The target is a C2H2-type domain-containing protein from Caballeronia.

Target sequence: MDTVLSDQFECFHCRKTFGGGVYEIVHERCRLHFEERVPYVESLNLRGLECYCSRACLESRVDRVMAREKIPVTHPGPDRIANCSICRTPVDRTEVHHAYLATLSEPLDDVTWDTLQTEYLAVLCKTCGR

Starting nanobody, numbered sequentially along the chain: QVQLQESGGGLVQAGGSLRLSCAGSGRTFSRKLVAWFRQAPGKEREFVSSITAGDDATVYRDSVKGRFTIARDNAANAVYLQMNSLKPEDTAVYYCAAINEVTLEAYWGQGTQVTVSS

All structures and binding effects here are computational predictions, with no experimental measurements behind them.

## N100S

Binder N100, in CDR3, only grazes target D114 and T115. What N100S does, basically, is leave predicted binding where it was.

The serine makes no lasting contact, and a few contacts shuffle elsewhere. The asparagine probably contributes little in this design, so shortening it costs little. The starting nanobody remains the parent, the design that further mutations build on.

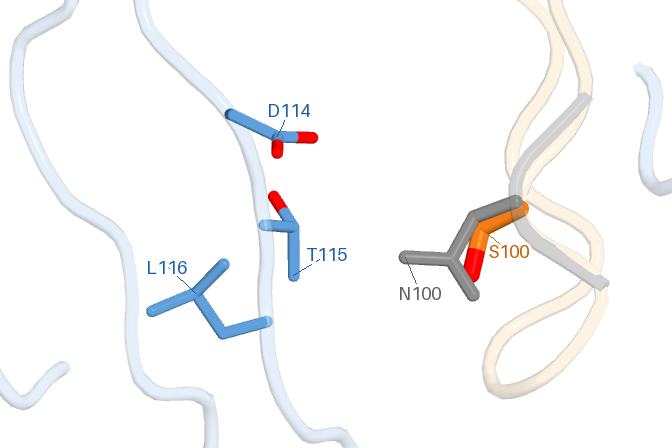
N100S near target D114, T115 and L116, with the old side chain in gray, the new one in orange and the target's residues in blue. In every panel, a dashed line is a polar contact in that particular model; a bond that most other predictions lack is treated as absent in the text.

## L104I

Binder L104, also in CDR3, rests against target P39 and Y40 and forms a backbone-to-backbone hydrogen bond with V41. The L104I variant is predicted to be less able to bind the target, and it is dropped.

The complex cannot be modelled with confidence, so there are no new contacts to read. Isoleucine branches closer to the backbone than leucine, which might be awkward in this version of the loop, but that is a guess.

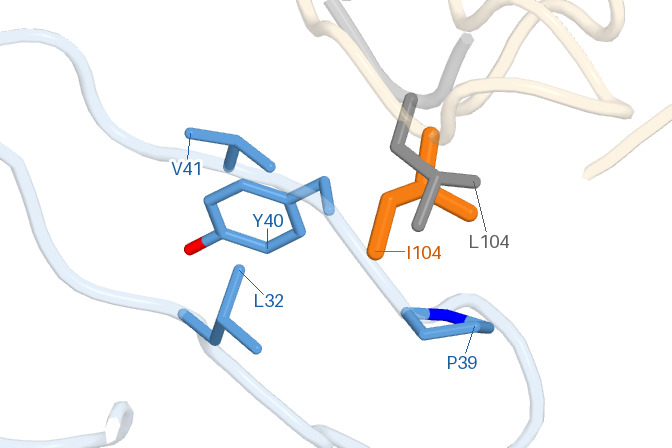
L104I beside target L32, P39, Y40 and V41.

## E105D

Binder E105, the next CDR3 residue, hydrogen-bonds to target T115. For E105D, the computed verdict is binding about level with the parent.

Aspartate makes the same hydrogen bond, although binder Q1 loses its backbone pairing with target W113. Either acid can apparently reach the threonine, so the shorter one offers nothing new. E105 stays.

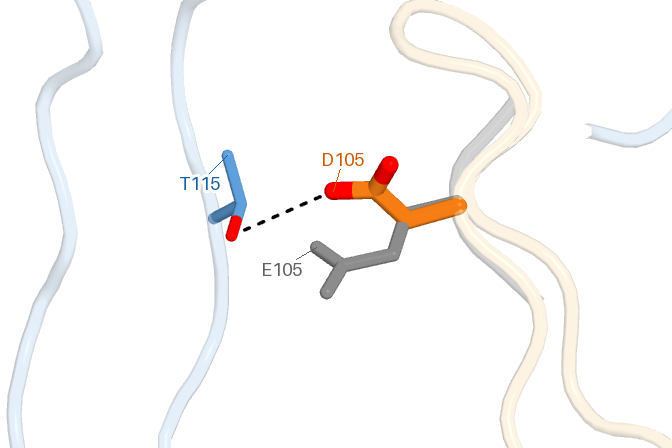
E105D next to target T115.

## N100Y/L104V

This variant changes both binder N100, at the edge of target D114 and T115, and binder L104, which lies along P39, Y40 and V41. What the pair does is sharply reduce predicted binding, and neither mutation is kept.

No reliable binding arrangement emerges. Tyrosine may be too bulky for its spot, or valine may sit poorly against the target, but their effects cannot be separated.

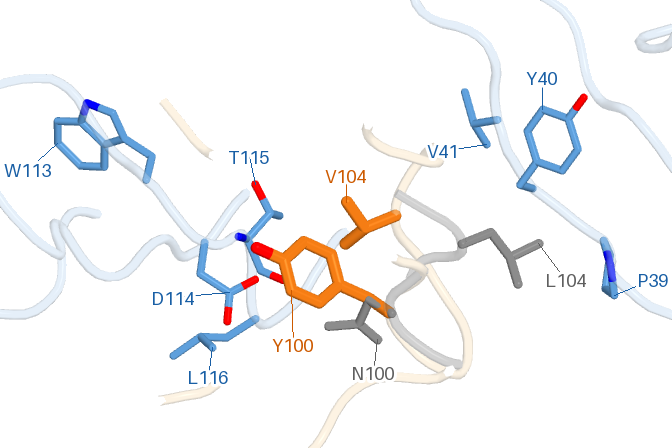
N100Y/L104V laid onto the parent's pose, with target P39 to V41 and W113 to L116.

## A35I/V59I

Binder A35 in CDR1 just brushes target V38, and binder V59 in CDR2 is similarly marginal against R37. The A35I/V59I variant is expected to leave the nanobody less able to bind, so the parent stands.

Both isoleucines do find partners: I35 meets target V38 and Y40, and I59 meets E36. Binder F47, however, loses target V38, and binder Q1 loses its backbone bond to W113. The added bulk may displace existing packing more than it fills empty space, though either mutation could be responsible.

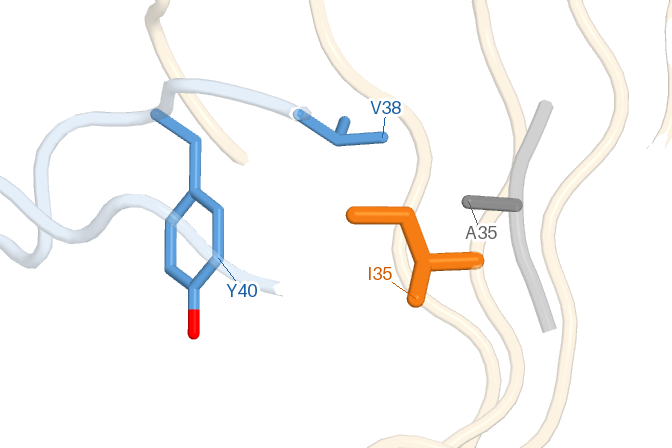
A35I, one of the two mutations, with target V38 and Y40.

## T103R

Binder T103, in CDR3, leans on target Q117 and T118. The prediction for T103R is essentially unchanged binding.

The arginine forms a salt bridge with target E28 and lies against T115, while binder V102 takes over Q117 and T118. Among the losses elsewhere is the hydrogen bond from binder Y107 to target D114. Gains and losses seem to cancel, and the mutation is not carried forward.

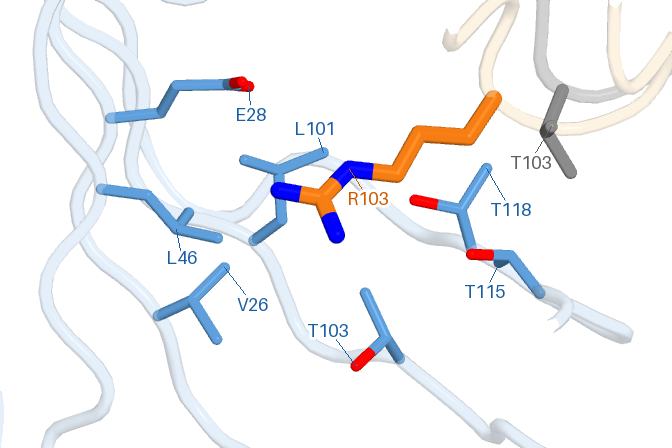
T103R in the binder, with nearby target residues including E28, T115 and T118.

## T103S

Here the same binder threonine, the one against target Q117 and T118, loses its methyl group. What T103S does, in the model, is boost binding, and this variant becomes the parent.

The serine settles against target T115, and binder V102 meets Q117. Binder R31 gains a salt bridge and N100 a hydrogen bond, both to target D114, while the bonds from binder Y107 to D114 and Q1 to W113 disappear. The smaller side chain may let this loop reseat itself. T103R causes several of the same shifts without a gain, though, so the contacts are only a partial explanation.

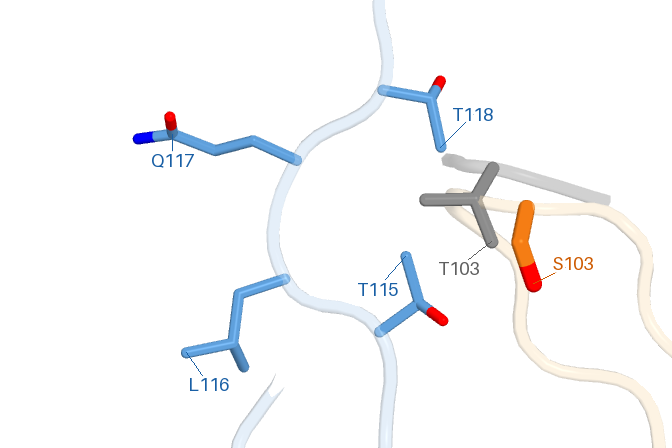
T103S alongside target T115, L116, Q117 and T118.

## L104I with serine at 103

In the new parent, binder L104 touches target P39, Y40 and V41 and still pairs with the V41 backbone. This time the L104I variant is predicted to be about as able to bind as its parent.

Isoleucine preserves all of those contacts, though binder F47 loses target E36. The mutation that was unfavorable beside T103 is tolerated beside S103, perhaps because serine leaves the loop more freedom to adjust. With no gain, L104 stays.

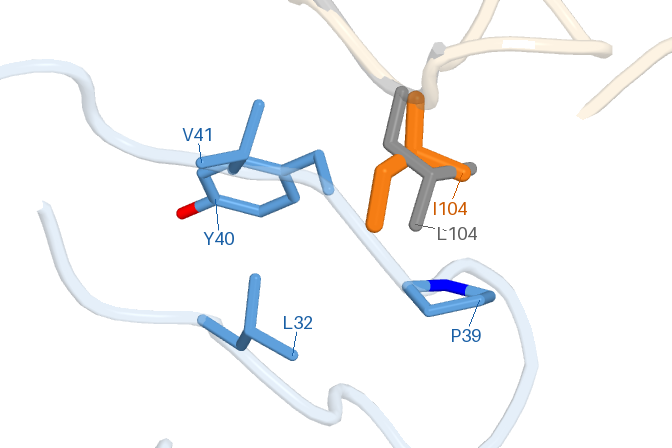
L104I in the T103S background, with target L32, P39, Y40 and V41.

## V102K

Binder V102, in CDR3, now nestles against target L116 and Q117. For V102K, computed binding comes out weaker than the parent's, and the valine is retained.

The lysine finds no stable partner. Binder S103 also loses target T115, and binder R31 loses its salt bridge to D114. A compact, nonpolar side chain probably suits the surface around L116 better than a long, charged one, and may help hold the neighboring loop residues in place.

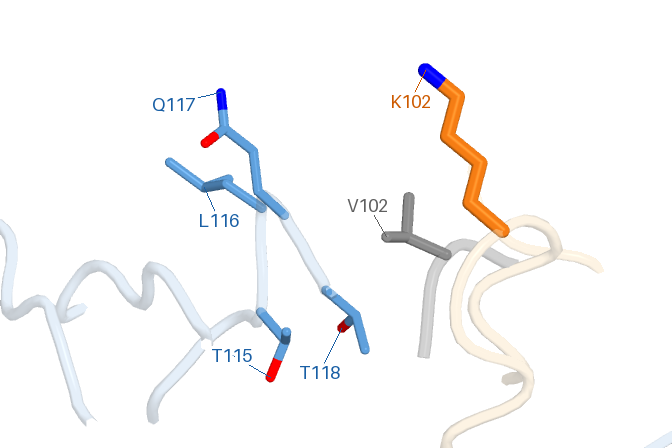
V102K near target T115, L116, Q117 and T118.

## T28K/N100R

Binder T28, in CDR1, contacts target L108 and D114, while binder N100 now hydrogen-bonds to D114 and the backbone of T115. What T28K/N100R does is cut predicted binding by a large margin, so it is discarded.

Positive charges near an aspartate sound attractive, but the modelled complex is too uncertain to interpret. Arginine may be unable to fit where asparagine makes its short-range bonds. The lysine could equally share the blame.

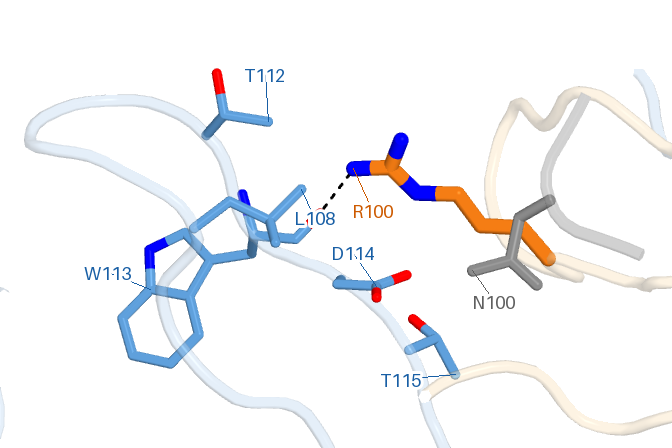
N100R, one of the two mutations, with target L108 and T112 to T115.

## T28R

This variant changes only binder T28, the neighbor of target L108 and D114. T28R is expected to leave the nanobody just about as able to bind.

The arginine forms salt bridges with target E106 and D114, but binder R31 gives up its own bridge to D114. One arginine seems largely to replace another, and exposed salt bridges often add little. The parent keeps T28, but a positive charge is evidently tolerable here, which casts some suspicion on N100R in the previous pair.

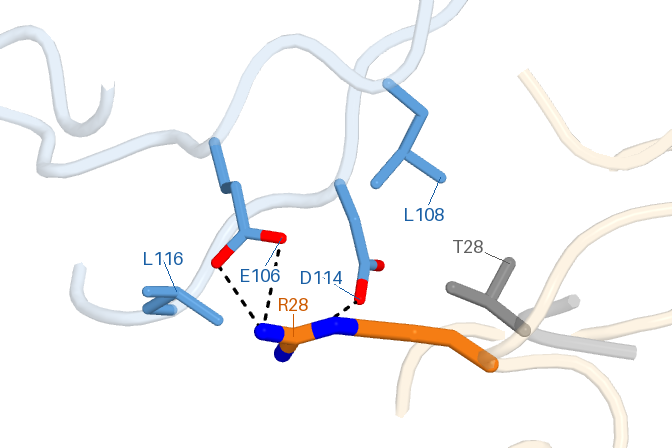
T28R with target E106, L108, D114 and L116.

## E105Y

In the current parent, binder E105 makes only glancing contact with target T115. The computed call on E105Y is improved binding, and it joins T103S in the parent.

The tyrosine hydrogen-bonds to target E28 and lies against E28, V41, T115 and T118. Binder S103 gains a hydrogen bond to the T115 backbone, while binder T28 lets go of target L108 and D114. The ring probably covers a partly nonpolar patch that neither glutamate nor aspartate could fill. It also offers E28 a hydrogen-bond donor in place of a like charge.

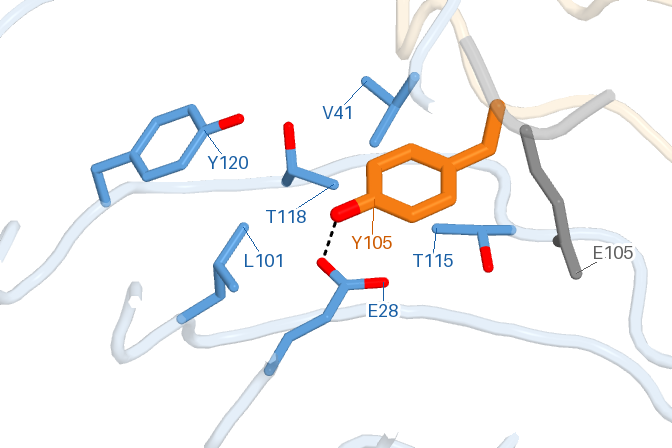
E105Y among target E28, V41, L101, T115, T118 and Y120.

## G54R

Binder G54, in CDR2, has no persistent contact with the target. What G54R does to predicted binding is next to nothing.

The arginine finds no partner either, presumably because the position is too far from the target for even a long side chain to help. The glycine stays.

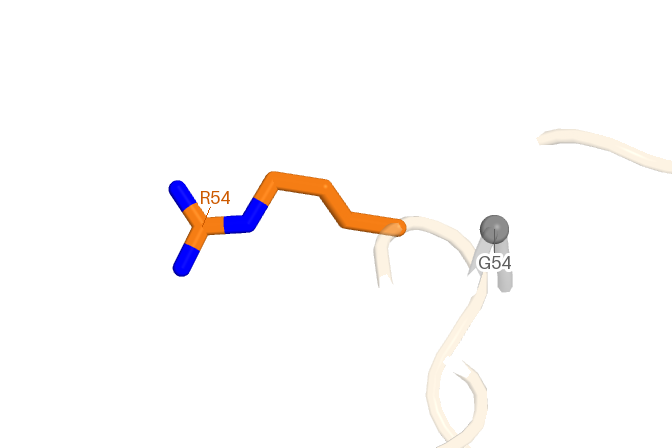
G54R, with no target residue close enough to be drawn.

## L33F

Binder L33, in CDR1, sits against target V38. The L33F variant is predicted to be far less able to bind, and it is rejected.

Phenylalanine still touches V38, and binder N100 even gains a hydrogen bond to target D114, so the contacts do not explain the drop. One possibility is that the larger, rigid ring fits badly in a space suited to leucine.

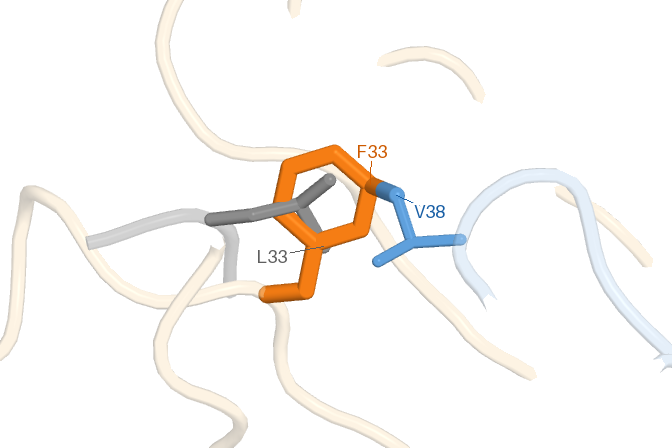
L33F against target V38.

## S103T/L104N

Binder S103 touches target T115 and hydrogen-bonds to its backbone, while binder L104 lies on P39 and Y40 and pairs with the V41 backbone. For S103T/L104N, predicted binding improves on the parent, and both mutations are kept.

The restored threonine holds the bond to the T115 backbone and reaches target L116, Q117 and T118. Asparagine retains the leucine's contacts, including the backbone bond, so position 104 apparently need not be hydrophobic. Threonine's wider reach may help now that its neighbors have changed, but neither mutation is tested alone in this parent, so the credit goes to the pair.

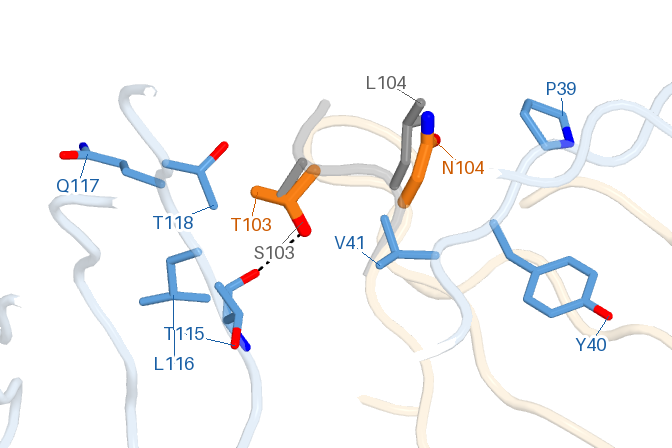
S103T/L104N with target P39 to V41 and T115 to T118.

## What this target wants

The best design overall is the S103T/L104N variant. With position 103 back to threonine, it differs from the start only by L104N/E105Y. Its predicted binding is far better than the starting nanobody's, and the modelled interface is moderately confident.

Final sequence: QVQLQESGGGLVQAGGSLRLSCAGSGRTFSRKLVAWFRQAPGKEREFVSSITAGDDATVYRDSVKGRFTIARDNAANAVYLQMNSLKPEDTAVYYCAAINEVTNYAYWGQGTQVTVSS

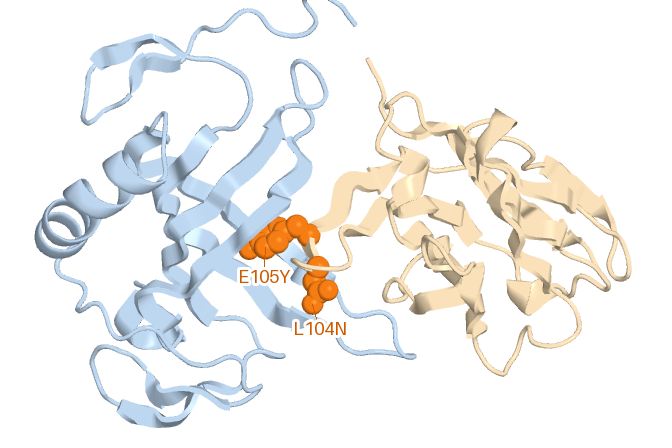
The whole final complex, with the target in pale blue, the binder in pale orange and the side chains that differ from the start as orange spheres.

The predictions favor a CDR3 that bridges two target stretches, P39 to V41 and T115 to T118. The clearest side-chain preference is tyrosine at binder position 105, covering target V41, T115 and T118 while hydrogen-bonding to E28. Position 104 supplies a backbone bond to V41, and position 103 does best with a small hydroxyl-bearing residue against T115. These two are best chosen together: serine helps beside L104 and E105, while threonine with asparagine wins beside Y105. Nearby, the models support keeping a small polar residue at 100 and a compact nonpolar one at 102.

Around that core, binder L33, F37, F47 and W108 provide nonpolar cover for target V38 and Y40. Binder K32 pairs with target D114, and binder Q3 and Y107 meet target L108 and T112.

The predictions argue against phenylalanine at binder position 33, lysine at 102, and enlarging 35 and 59 together. Large residues at 100 are suspect, though tested only in pairs, and isoleucine or valine at 104 never features in a gain. Arginines at 28 and 103 make new salt bridges without improving computed binding, so a new contact is worth judging by what it displaces.